The starting design is a 72-residue helical minibinder, and the predictions give it no settled position on its target, methylated-DNA--[protein]-cysteine S-methyltransferase, a DNA repair protein from Pseudomonadota.

Target sequence: MKVYQARLVTPFAVLGILTDHEQLTGIDFLPVEATALEPQSLFAREVCAQLQAYLADSQFRFELPLLPRGTPYQQKVWQALLKIPAGQSESYGALASQLGSAPRAIGQACGANPIPVIIPCHRVLGKDGLGGFMNHSDGGALKIKRWLLEHEHVQLRPAG

Starting binder sequence: DARERYLEAQFEFLEKIKEMPRKLKSGKKLTKEEKEAARRAFREMAREAENAGIPASANEYLYRELEKLLKQ

Predicted complex (target, then binder):
Amino acid sequence: MKVYQARLVTPFAVLGILTDHEQLTGIDFLPVEATALEPQSLFAREVCAQLQAYLADSQFRFELPLLPRGTPYQQKVWQALLKIPAGQSESYGALASQLGSAPRAIGQACGANPIPVIIPCHRVLGKDGLGGFMNHSDGGALKIKRWLLEHEHVQLRPAG
Amino acid sequence: DARERYLEAQFEFLEKIKEMPRKLKSGKKLTKEEKEAARRAFREMAREAENAGIPASANEYLYRELEKLLKQ
């Protein structure tokens, strides 16, 4: 059972914050009706402060110790994601070429990202549109991706 | 419902301030009207948070960001 150290209400989701001591291990996208939870530690308070700074300025650069647990391959992908600046994007294919990998494997590692928003998997796009976003099943995952990209001023196709 | 009103107010506040860092970096100043609109949007968001049972601390960091922008 997950014990969130904060639940932060944002325009696109309630963000469940998971920490291990003073390292960020996860952010979950919770339903919009999830109960808010004040930060339960000084570190969780800093995480929320930086997320709110990002909400106020999409160019805010996160400075937080991260502990995203995963395979060495997943870690390699997530480190590459961290280099994509706000306002820019990469294709799955371009990232695959950079890492000597394949687009489907990149997509799977992006979907396994335990710290979305801060590790910017939303900045990786498919050839014909948004592509996927997280393995979330609530039907709203692509709306979150679009919100983040629009917040960062990434040029997107109209939603219909 | 109270949560939806809060989310709308939060979105409106964030929209009011999202262009301010770029405007200030370009050497432009915020008008009195822009500053007042941002303060009003924050107060409305804070009021809706209270109505929705959202802790006051949830908006504390946004208030500090607003203060930094408006003191330029």

All structures here are predicted, and every effect on binding is computed from them rather than measured. Mutations are always in the binder, and the target's residues are identified as such.

What does Leu14Val+Glu65Met do to the starting design? Leu14 lies in the first helix and Glu65 in the third, neither with contacts that can be assigned. The pair is computed to be unfavorable and is dropped. This variant also lacks a reliable placement, so contacts cannot explain the result.

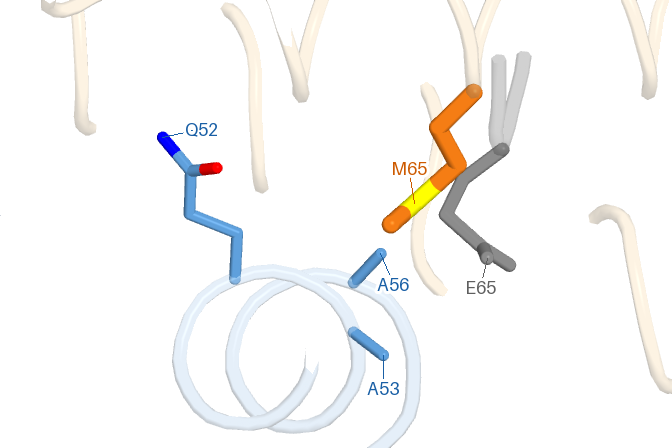
Glu65Met is shown near target Gln52, Ala53 and Ala56, with the old side chain gray, the new one orange and target residues blue. The close-ups each come from a single predicted structure, whose polar contacts are dashed; a bond that most other predictions lack is treated as absent in the text.

How does Tyr61Phe fare, removing a hydroxyl from a third-helix residue whose partners are uncertain? The variant is predicted to bind worse, and the starting design stays. Its position on the target remains unresolved, leaving no structural explanation.

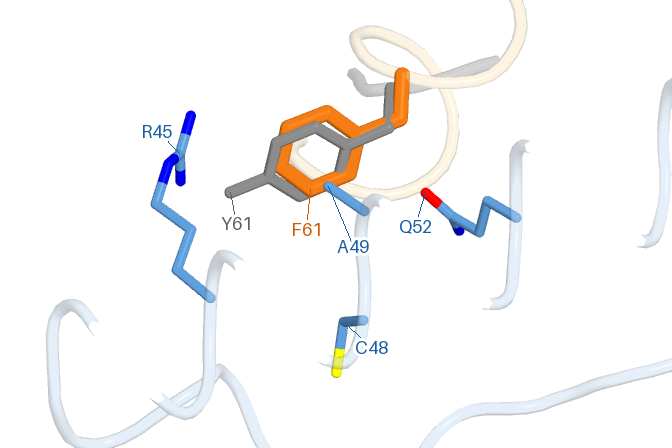
Tyr61Phe is shown with target Arg45, Cys48, Ala49 and Gln52.

What about Tyr61Ala, which cuts the same tyrosine back to a methyl group? This variant is predicted to bind better and becomes the best design so far. The binder now has a defined position, with Ala61 against Ala49 and Gln52 on a target helix. An aromatic ring, whether tyrosine's or phenylalanine's, is probably too bulky to let the two helices meet.

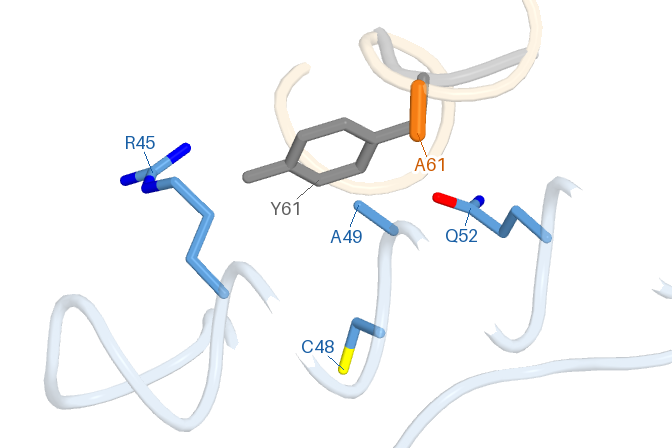
Tyr61Ala appears beside target Arg45, Cys48, Ala49 and Gln52.

Does Asp1Ser matter, at the binder's N-terminus, where aspartate makes no lasting contact with the target? It is computed to be favorable and is carried forward. Serine has no steady partner either, so the contacts do not account for the gain.

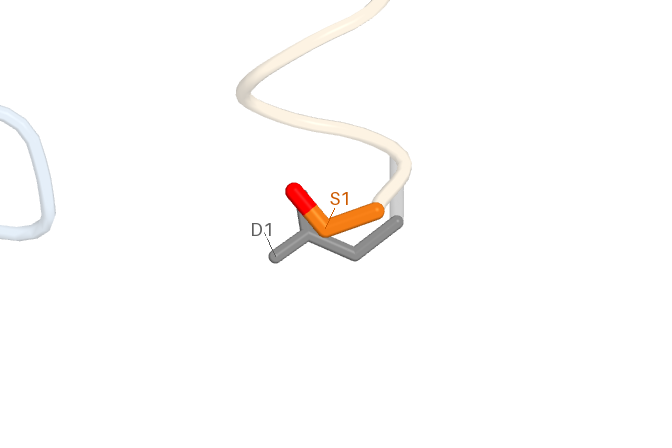
Asp1Ser is shown with no target residue near enough to draw.

What follows from Leu7Gln, which puts a polar side chain in the first helix where leucine rests on target Val32? The variant is predicted to bind far more tightly, and the mutation is kept. Gln7 lies against target Val9 and hydrogen-bonds to the backbone of target Thr10 and Val32. Farther along the helix, Phe11 gains contact with target Pro11, and Lys18 with target His153. The amide likely satisfies exposed backbone groups that leucine cannot, helping to seat the whole helix.

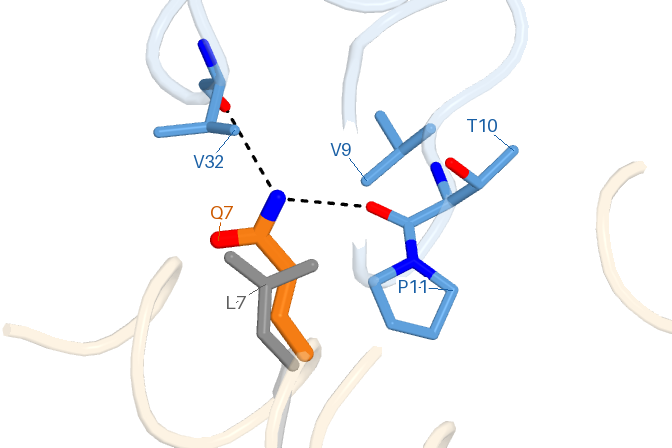
Leu7Gln is shown among target Val9, Thr10, Pro11 and Val32.

One helical turn along, what is the effect of Gln10Trp? Gln10 hydrogen-bonds to the backbone of target Val9 and sits against target Thr10 and Pro11. The mutation is predicted to be severely damaging and is discarded. The binder can no longer be placed reliably, plausibly because the large, rigid indole neither fits the space nor reproduces the amide's hydrogen bond.

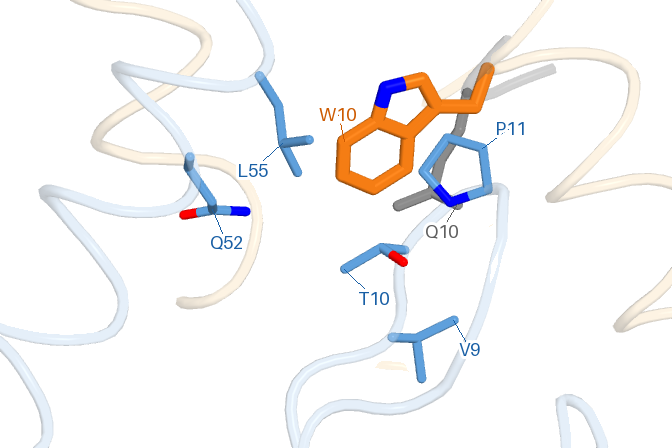
Gln10Trp is shown with target Val9, Thr10, Pro11, Gln52 and Leu55.

How does Gln10Ile+Ala56Tyr compare with the best design so far? It replaces the same glutamine along with the binder's Ala56, which grazes target Glu38 from the start of the third helix. This variant is expected to be a weaker binder, and neither mutation is kept. Ile10 touches target Val9 and Pro11 without the backbone hydrogen bond, Tyr56 finds no stable partner, and Lys18 leaves target His153. The missing hydrogen bond is a reasonable suspect, though the two mutations' effects cannot be separated.

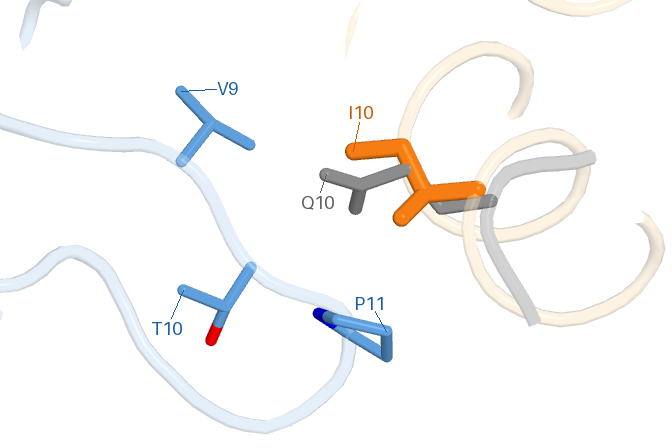
Gln10Ile is shown next to target Val9, Thr10 and Pro11.

What happens with Ile17Leu, which moves the branch point of a first-helix side chain resting on target Ala56? The variant is predicted to bind more weakly, so Ile17 stays. Leu17 still meets target Ala56, and Gln7, Phe11 and Leu14 gain contacts with target Pro11, Trp147 and Ala56, respectively. However, Lys18, Pro21 and Glu65 lose theirs with target His153, Asp57 and Ala53. The new shape seems to redistribute packing across the interface at a net cost.

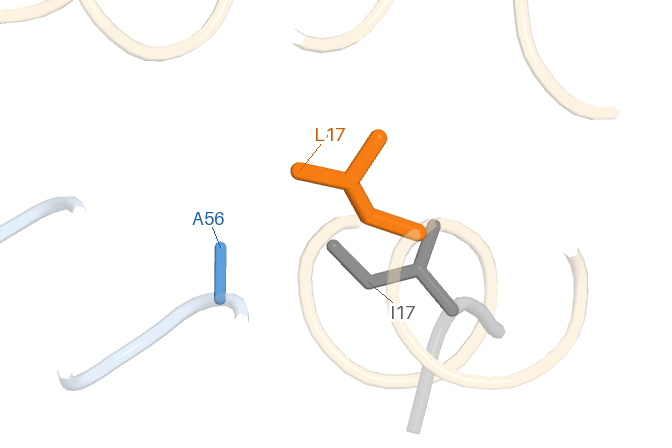
Ile17Leu is shown facing target Ala56.

In the third helix, Ser57 hydrogen-bonds to target Glu38, so what does Ser57His do? It is predicted to be tolerated, with binding about unchanged, and serine is retained. His57 leans on target Glu38, and that packing may make up for the lost hydrogen bond.

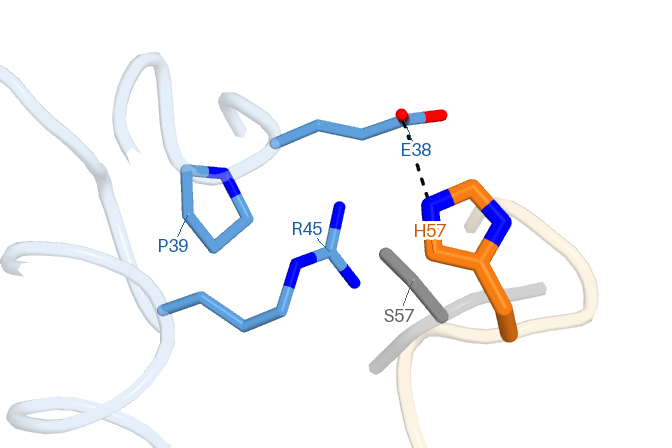
Ser57His appears with target Glu38, Pro39 and Arg45.

What comes of Tyr6Arg, at a first-helix position where the ring lies against target Val9? The mutation is computed to be highly unfavorable and is not adopted. No dependable binding arrangement remains. A flexible, charged side chain is probably a poor substitute for a broad ring covering a hydrophobic valine.

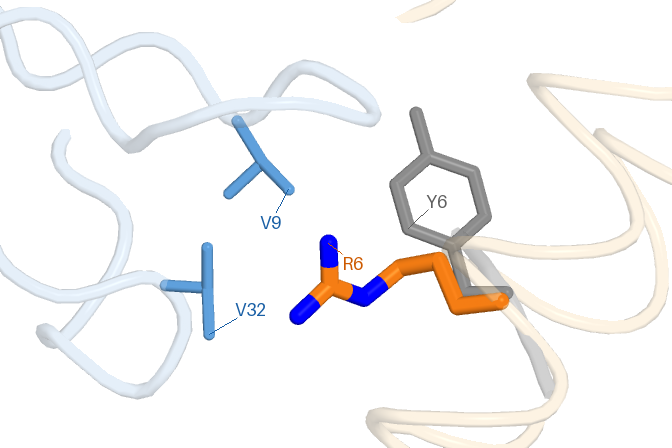
Tyr6Arg is shown near target Val9 and Val32, with the variant overlaid on the earlier design's pose.

How does Ile17Tyr fare, putting an aromatic ring where isoleucine meets target Ala56? The variant is predicted to bind worse and is set aside. Tyr17 keeps that contact, and Gln7, Phe11 and Leu14 make the same gains as with Leu17. Meanwhile Lys18, Pro21 and Ala61 part from target His153, Asp57 and Gln52, respectively. Two different replacements disturb the interface similarly, suggesting that isoleucine's particular shape suits this spot.

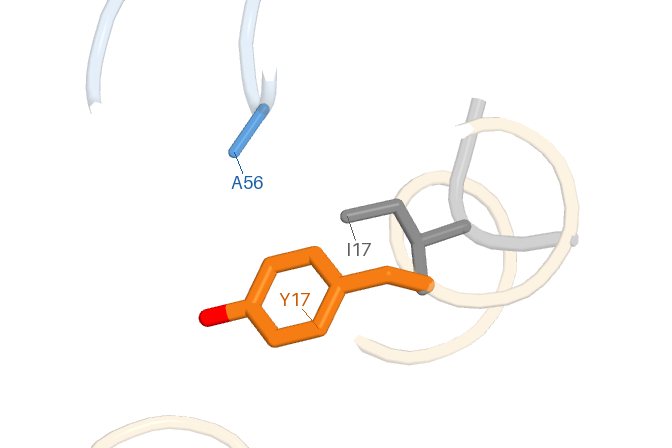
Ile17Tyr is shown opposite target Ala56.

What is the result of Arg3Lys+Tyr6Ile? Both original first-helix residues touch target Val9, and Arg3 also hydrogen-bonds to the backbone of target Val32 and Ala34. The variant is expected to be a much weaker binder, so both originals stay. Its placement on the target becomes uncertain. Losing the Tyr6 ring would fit the result for Tyr6Arg, but a contribution from Lys3 cannot be excluded.

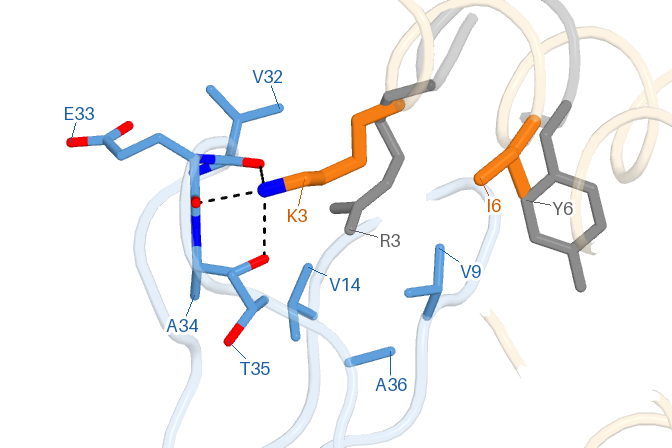
Arg3Lys+Tyr6Ile is shown with target Val9, Val14 and the stretch from Val32 to Ala36.

What does Gln10Arg do, offering a longer, charged hydrogen-bond donor where glutamine bonds to the backbone of target Val9? This variant is predicted to bind far more weakly, and Gln10 remains. As with tryptophan, the binder loses its defined position. The site appears to require glutamine's size and bonding geometry together, since the compact isoleucine keeps the binder seated while both larger residues do not.

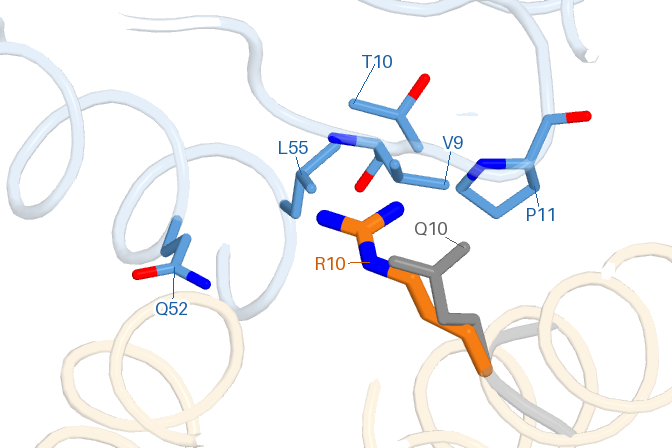
Gln10Arg is superimposed on the earlier design's pose, near target Val9, Thr10, Pro11, Gln52 and Leu55.

And Arg3Tyr, replacing the arginine that spans target Val9 and the backbone of target Val32 and Ala34? It is predicted to be damaging and is left out. Tyr3 contacts target Val9 and Thr35 and hydrogen-bonds to the backbone of target Ala36, while Gln7 picks up target Pro11. These contacts do not explain the decline, although a rigid ring may fit less comfortably beside this target loop than an aliphatic chain.

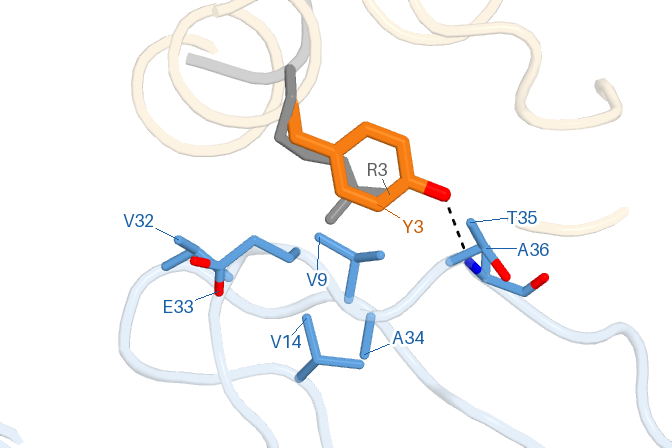
Arg3Tyr appears beside target Val9, Val14 and Val32 through Ala36.

What does Pro21Leu+Gly53Val bring? Pro21 sits in the first helix against target Asp57, and Gly53 lies in a loop with no consistent target contact. The pair is predicted to be advantageous and gives the best design so far. Leu21 still meets target Asp57, and Val53 just brushes target Ala36. Phe11 gains target Trp147, Leu14 gains target Ala56, and Lys18 trades its contact with target His153 for a hydrogen bond to target His151, while Ala61 loses target Ala49. Proline lacks the backbone NH that a helix normally uses, so replacing it may steady the first helix, but neither mutation is tested alone.

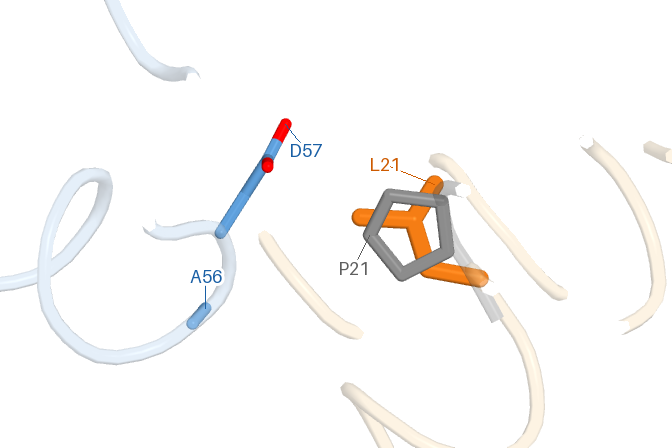
Pro21Leu is shown with target Ala56 and Asp57.

How does Pro55Ala fare, in the loop before the third helix, where proline nestles against target Ala36, Leu37 and Glu38? The variant is predicted to bind much worse, so this proline stays. Ala55 holds no steady contact and the binder shifts. Phe11 leaves target Trp147, Ile54 leaves target Val9, and the salt bridge from Lys25 to target Asp57 breaks. The proline ring probably both supplies a packing surface and stiffens the loop that positions the binder.

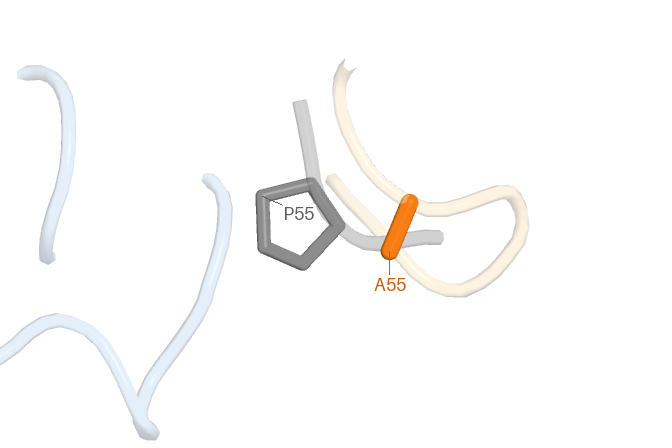
Pro55Ala is shown with the old binder overlaid on the new pose and no target residue close enough to draw.

What is the effect of Arg3Leu, given that arginine touches target Val9 and bonds to the backbone of target Val32 and Ala34? The mutation is computed to be roughly neutral, and the design keeps Arg3. Leu3 retains only the contact with target Val9. This suggests that well-fitting aliphatic packing can suffice here without the hydrogen bonds.

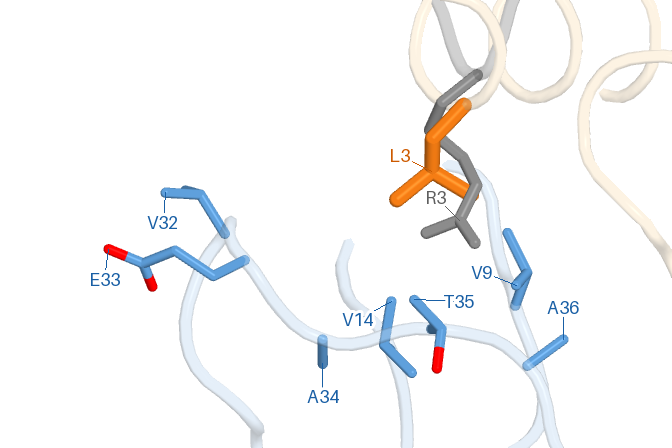
Arg3Leu is shown alongside target Val9, Val14 and Val32 through Ala36.

What happens when Lys18Glu reverses the charge of a first-helix residue that rests on target His151 and hydrogen-bonds to it? The mutation is computed to be strongly unfavorable and is rejected. The binder no longer has a trustworthy position. The shorter glutamate may fail to reach the histidine, and its negative charge may be repelled by nearby target Asp57.

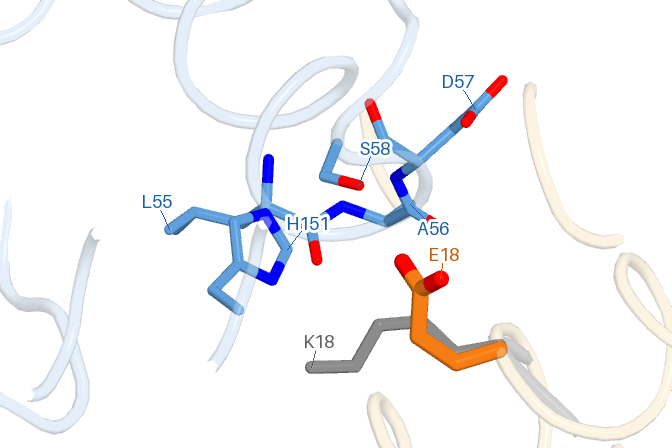
Lys18Glu is overlaid on the earlier design's pose, near target Leu55, Ala56, Asp57, Ser58 and His151.

The best design overall carries Asp1Ser+Leu7Gln+Pro21Leu+Gly53Val+Tyr61Ala. It is predicted to bind far better than the starting design, with a confidently modelled interface.

Final binder sequence: SARERYQEAQFEFLEKIKEMLRKLKSGKKLTKEEKEAARRAFREMAREAENAVIPASANEALYRELEKLLKQ

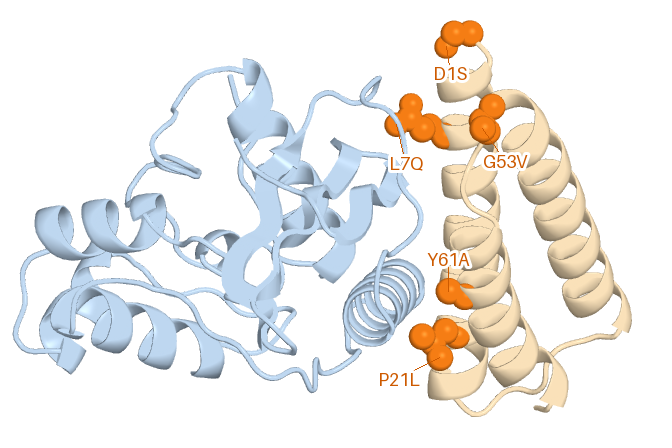
The whole final complex is shown with the target pale blue, the binder pale orange and the side chains that differ from the start as orange spheres.

The predictions favor a binder whose first helix covers target Val9 and Pro11 while hydrogen-bonding to the backbone there. That calls for glutamine at positions 7 and 10 and the tyrosine ring at 6, while position 3 accepts arginine or leucine. Farther along, hydrophobic Phe11, Leu14 and Ile17 cover a patch formed by target Pro11, Trp147, Leu55 and Ala56. Lys18 bonds to target His151, and Lys25 pairs with target Asp57. Leucine at 21 is favored over proline, at least together with Val53.

On the other side of the interface, the predictions favor Pro55 against the target loop from Ala36 to Glu38, serine or histidine at 57, and a small side chain at 61, where the third helix approaches target Gln52. Leu62 and Glu65 continue the contact along that target helix. The choices to avoid are aromatic rings at 3, 17 and 61, leucine at 17, larger residues at 10, loss of the ring at 6 or 55, and a negative charge at 18.